# Antibody Fv mutants against a Microbulbifer DUF3301 domain-containing protein

Target, the DUF3301 domain-containing protein: MYYSLGDLIWIFLLALPAWYFWAGMAAKDRVRKIVKDHCMKTGVQLLDDTVMLDRTRIKRDRHGQLRIQRRYEFEFTSTGERRYEGFAVLHGQRITQIQLSPFHLD

Starting Fv, numbered sequentially along each chain: VH: QVQLVQSGAEVKKPGASVKVSCKASGYSFLFNLLNWMRQAPGQGLEWMGWILPYDGETTYADKFQGRVTFTLDTSISTAYMELSRLRSDDTAVYYCARLGFLKYDDIIDKWGQGTLVTVSS VL: DVVMTQSPLSLPVTLGQPASISCRSSQSLVDIDGINQLHWYLQKPGQSPQLLIYLVSNRDWGVPDRFSGSGSGTDFTLKISRVEAEDVGVYYCMQDLQLPLTFGQGTKLEIK

All structures and outcomes here are computed predictions, with no experiment behind them.

## VH D55E and D105E

Both edits lengthen an acid. VH Asp55 forms salt bridges with target Arg62 and Arg94, and VH Asp105 with target Arg57 and Lys59. The mutant scores far below the starting design, which remains the current lead. No reliable pose emerges, but with charge conserved, geometry may be responsible.

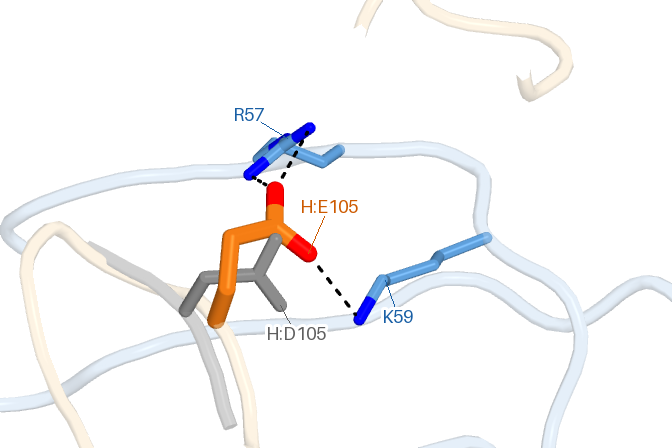
VH D105E, with the old side chain gray, the new one orange, and target Arg57 and Lys59 blue. Here and below, any dashes link polar atoms that lie close in one sampled model; the description keeps to bonds found in a majority of the models.

## VH F101Q and Y104A

VH Phe101 rests against target Arg71, Phe87, Val89 and Gln97. VH Tyr104 lies on target Arg55, its backbone hydrogen-bonding to Arg57. Predicted binding is greatly reduced. The complex cannot be modelled reliably; removing both rings probably sacrifices buried surface.

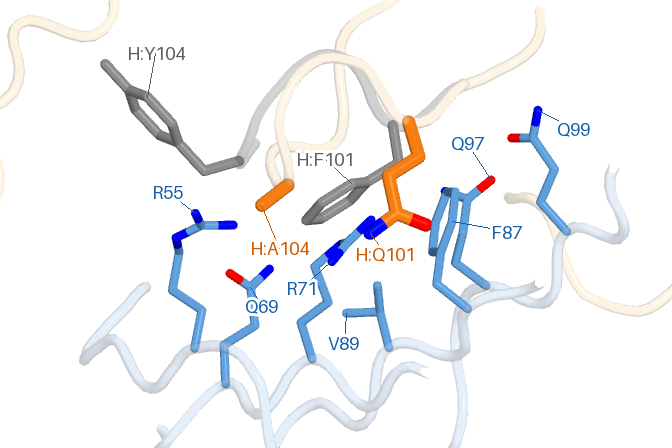
VH F101Q and Y104A laid onto the earlier pose, near target Arg55, Phe87 and Val89.

## VH E57D and Y104G, VL Q37L

VH Glu57 engages target His63 and Arg94, VH Tyr104 meets target Arg55 and Arg57, and VL Gln37 grazes target Arg57 and Lys59. The modelled interaction gets weaker, leaving no dependable pose. Glycine may loosen CDR-H3, though no edit is isolated.

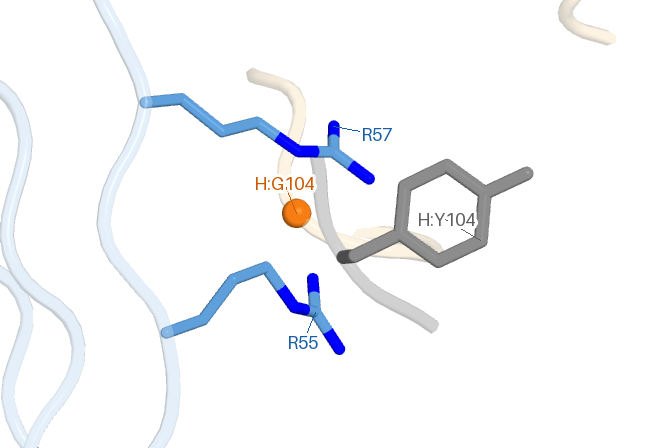
VH Y104G beside target Arg55 and Arg57.

## VH L33Y and E57D

VH Leu33 touches target Arg62, while VH Glu57 hydrogen-bonds to target His63 and pairs with Arg94. Predicted binding is greatly improved, and this mutant becomes the current lead.

VH Tyr33 spans target Arg62 and Thr96, and VH Asp57 keeps the polar contacts while settling against target Arg94. Target Arg62 gains a salt bridge and hydrogen bond with VH Asp106, losing its hydrogen bond to VH Trp50, packing with VH Leu52 and bridge to VH Asp55. The broader ring and shorter acid may together fit this region more closely.

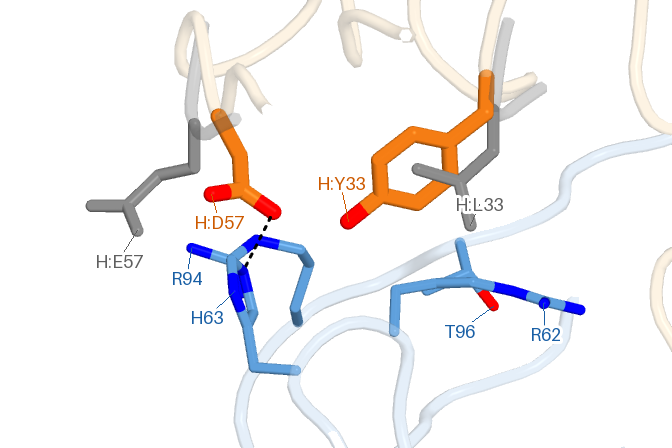
VH L33Y and E57D among target Arg62, His63, Arg94 and Thr96.

## VH D57T and F101D

VH Asp57 holds target His63 and Arg94; VH Phe101 now covers target Gln69, Phe87, Val89 and Gln97. The pair is predicted to be very harmful. Placement is uncertain, but deleting a salt bridge and putting charge against a hydrophobic patch are both plausible costs.

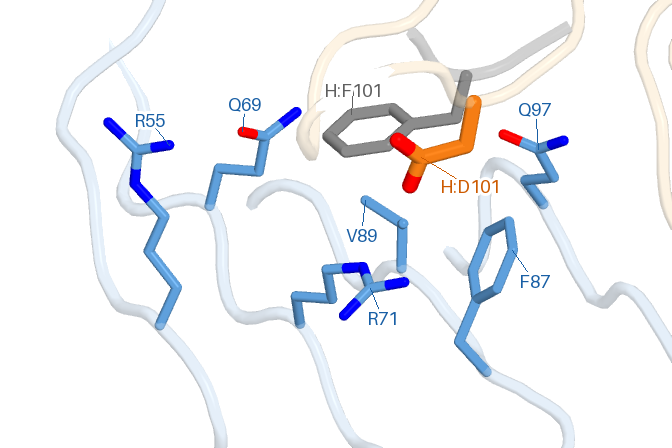
VH F101D near target Gln69, Phe87, Val89 and Gln97.

## VH N32Y, Y54N and L99F

VH Asn32 and the VH Leu99 backbone hydrogen-bond to target Gln97. The leucine also meets target Arg62, and VH Tyr54 brushes target Ile34. This mutant scores far below the current lead and has no trustworthy pose. The new rings may crowd the region around target Gln97.

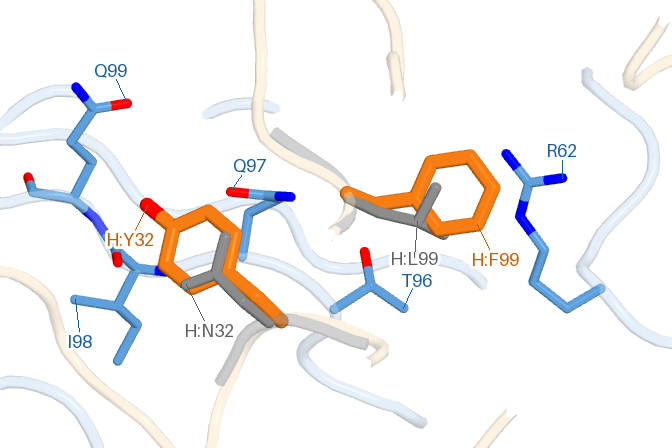
VH N32Y and L99F laid onto the earlier pose, near target Arg62 and Gln97.

## VH F101D and Y104D

Acids replace VH Phe101, on the target's Phe87 and Val89 patch, and VH Tyr104, now against target Arg57. The modelled interaction gets much weaker, with no settled arrangement. Even on this basic surface, negative charge apparently cannot replace the rings' packing.

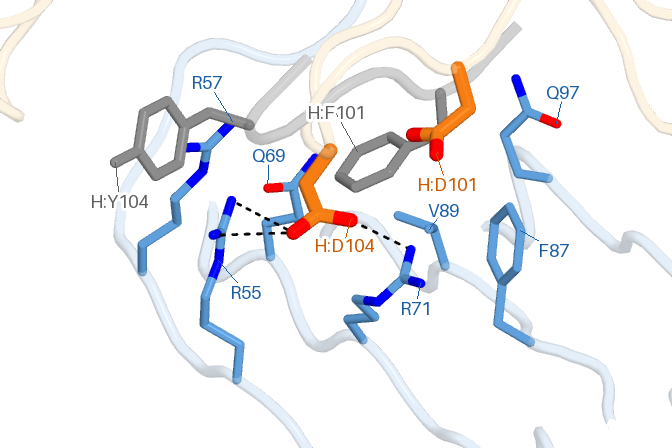
VH F101D and Y104D with target Arg55, Arg57, Phe87 and Val89.

## VH T59L and G100Q, VL D96Q

VH Thr59, VH Gly100 and VL Asp96 only skim target His63, Gln97 and Arg62, respectively. Predicted binding is sharply reduced. Those faint contacts do not explain it, and the pose is unresolved. CDR-H3 may need glycine's small size, or the VL charge may matter.

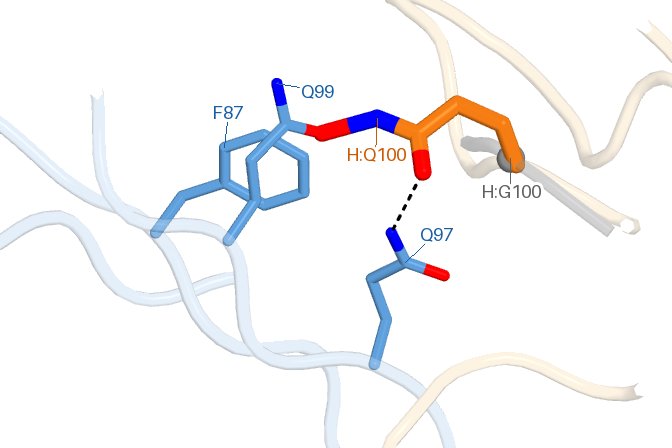
VH G100Q near target Phe87, Gln97 and Gln99.

## VH W50F and Y54S

In CDR-H2, VH Trp50 leans on target Arg62 and VH Tyr54 hardly reaches target Ile34. The mutant scores above the current lead and replaces it.

VH Phe50 contacts target Arg62 and His63, while VH Ser54 grazes target Ile95. VL Asp31 gains a salt bridge to target Arg60, although VH Asp106 loses its bridge to target Arg62 and VH Phe31 its packing on target Gln97. The smaller ring may suit the target loop better, but either edit could contribute.

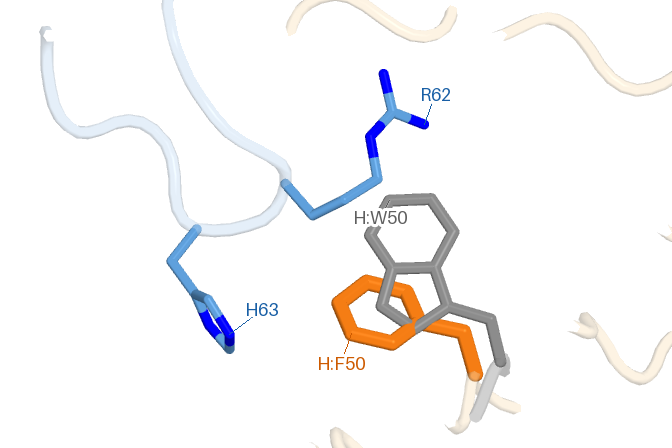
VH W50F beside target Arg62 and His63.

## VH T59A and L99D, VL I35E

VH Leu99 lies against target Arg62, its backbone bonded to Gln97. VH Thr59 and VL Ile35 lightly touch target His63 and Arg57, respectively. Predicted binding is improved, and all three edits enter the current lead.

VH Asp99 keeps the backbone bond and forms a salt bridge with target Arg62. VH Ala59 stays marginal, and VL Glu35 has no persistent partner. The backbones of VH Gly100 and Tyr104 gain hydrogen bonds to target Gln97 and Gln69, respectively. The new charge pair is a likely contributor, though untested alone.

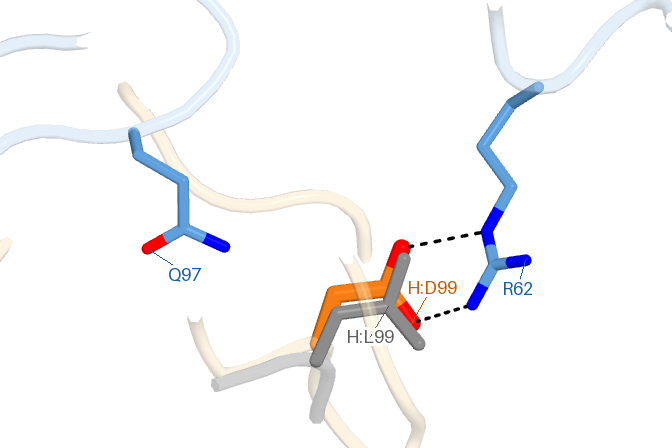
VH L99D with target Arg62 and Gln97.

## VH S54L and F101K

VH Ser54 skims target Ile95, and VH Phe101 covers target Gln69, Phe87, Val89 and Gln97. Together the edits are predicted to be very harmful.

VH Leu54 packs against target Ile95. VH Lys101 keeps target Gln97 and bonds to the Thr96 backbone, but leaves the hydrophobic patch. VH Ser28 and Phe31 also lose contacts with target helix residues His38 and Ile34, respectively. These losses probably outweigh the additions.

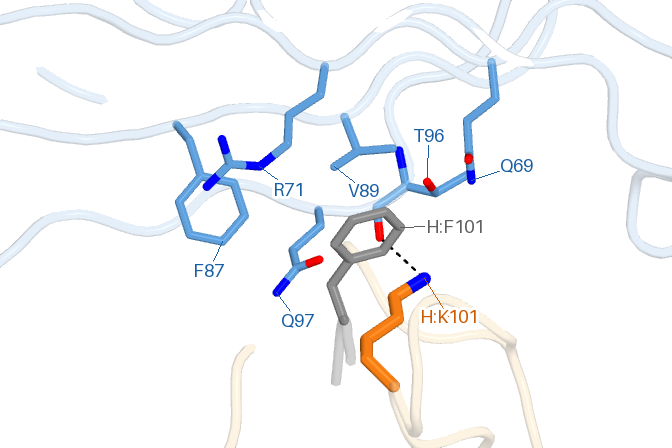
VH F101K near target Phe87, Val89, Thr96 and Gln97.

## VH D57E and F101Y

VH Asp57 engages target His63 and Arg94, while VH Phe101 occupies the patch beside target Gln69. The modelled interaction gets weaker. VH Glu57 keeps the same partners, and VH Tyr101 trades packing on target Gln69 for a hydrogen bond. Such similar contacts leave the decline largely unexplained.

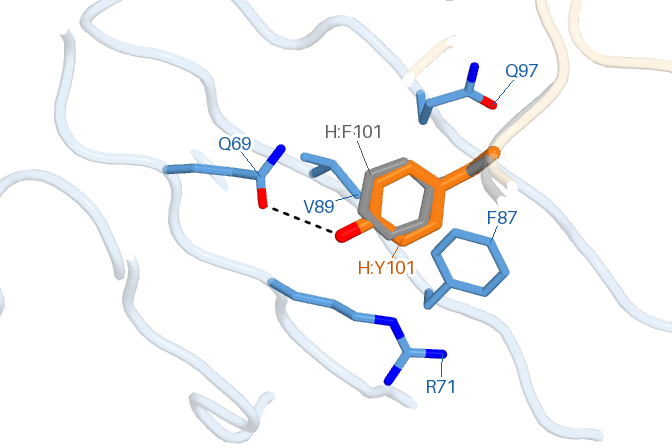
VH F101Y with target Gln69, Phe87, Val89 and Gln97.

## VH N32F, D55E and Y104D

VH Asn32 hydrogen-bonds to target Gln97, VH Asp55 pairs with target Arg94, and VH Tyr104 lies across target Arg55 and Arg57. The mutant scores below the current lead.

VH Glu55 retains its bridge, and VH Asp104 adds bridges to target Arg55 and Arg57. VH Phe32 packs against target Gln97 and Ile98, but the hydrogen bonds from VH positions 32 and 99 to that glutamine disappear. Extra charge pairs may not repay this disruption.

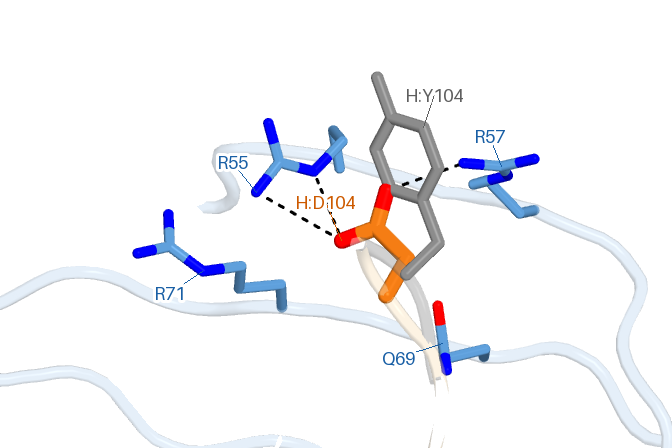
VH Y104D among target Arg55, Arg57, Gln69 and Arg71.

## VH F31Q, D99Y and Y104P

VH Phe31 nestles among target Ile34, His38, Ile95 and Ile98, pairing backbone to backbone with Gln97 and Ile98. VH Asp99 bridges to target Arg62, and the VH Tyr104 backbone bonds to target Gln69. Predicted binding is greatly reduced, with no credible pose. Lost hydrophobic packing, lost charge and proline's backbone constraint could each contribute.

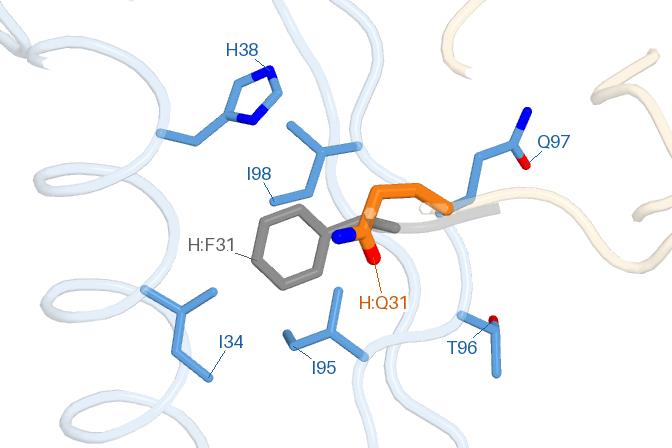
VH F31Q near target Ile34, His38, Ile95 and Ile98.

## VH Y33I and VL D33G

VH Tyr33 contacts target Arg62 and Thr96; VL Asp33 forms salt bridges with target Arg57 and Lys59. The combination is predicted to be harmful. VH Ile33 reaches only target Arg62, and VL Gly33 makes no lasting contact. Either loss could account for the result.

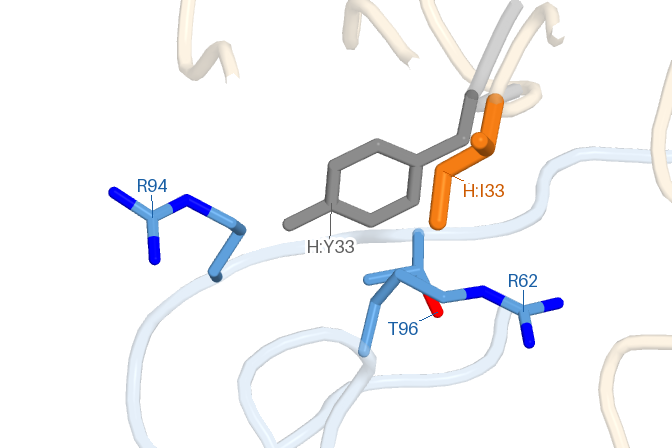
VH Y33I with target Arg62, Arg94 and Thr96.

## VH D55E, D99E and G100T

VH Asp55 and Asp99 pair with target Arg94 and Arg62, respectively, and the backbones of VH Asp99 and Gly100 bond to target Gln97. The modelled interaction gets weaker.

Both salt bridges survive, and VH Thr100 hydrogen-bonds to target Gln99, but the backbone bonds to target Gln97 vanish. Larger side chains may shift CDR-H3, at a cost that new contacts with target Arg55 and Arg57 do not offset.

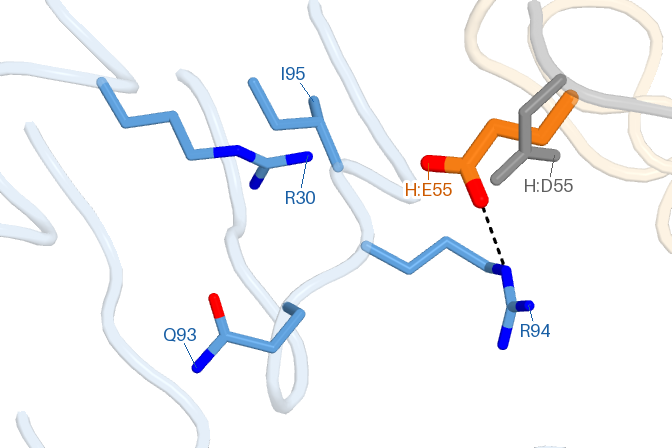
VH D55E near target Arg30, Gln93, Arg94 and Ile95.

## The final design and what the target favors

The best design overall: VH: QVQLVQSGAEVKKPGASVKVSCKASGYSFLFNYLNWMRQAPGQGLEWMGFILPSDGDTAYADKFQGRVTFTLDTSISTAYMELSRLRSDDTAVYYCARDGFLKYDDIIDKWGQGTLVTVSS VL: DVVMTQSPLSLPVTLGQPASISCRSSQSLVDIDGENQLHWYLQKPGQSPQLLIYLVSNRDWGVPDRFSGSGSGTDFTLKISRVEAEDVGVYYCMQDLQLPLTFGQGTKLEIK

It carries VH L33Y, W50F, Y54S, E57D, T59A and L99D with VL I35E. It scores far above the start, and its interface is predicted with confidence.

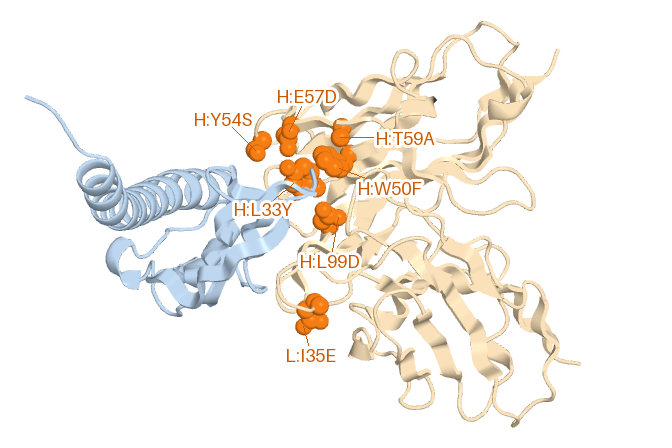
The final complex, with the target pale blue, the binder pale orange and side chains that differ from the start as orange spheres.

Because edits come in groups, preferences at single positions are inferences. The predictions favor phenylalanine at VH 31, between the target's helix and strand, and at VH 101, over target Phe87 and Val89. They also favor VH Tyr33 and Phe50 around target Arg62, and VH Tyr104 across target Arg55 and Arg57.

Short acids suit the basic surface: VH Asp55 and Asp57 at target Arg94, VH Asp99 and VL Asp96 at target Arg62, and VH Asp105 with VL Asp31 and Asp33 along target Arg57, Lys59 and Arg60. Small residues at VH 32, 99 and 100 appear to preserve hydrogen bonds to target Gln97.

The predictions argue against charged or polar replacements at VH 101, added bulk around target Gln97, and treating glutamate as interchangeable with aspartate. Added negative charge looks useful only where aromatic packing and backbone hydrogen bonds survive.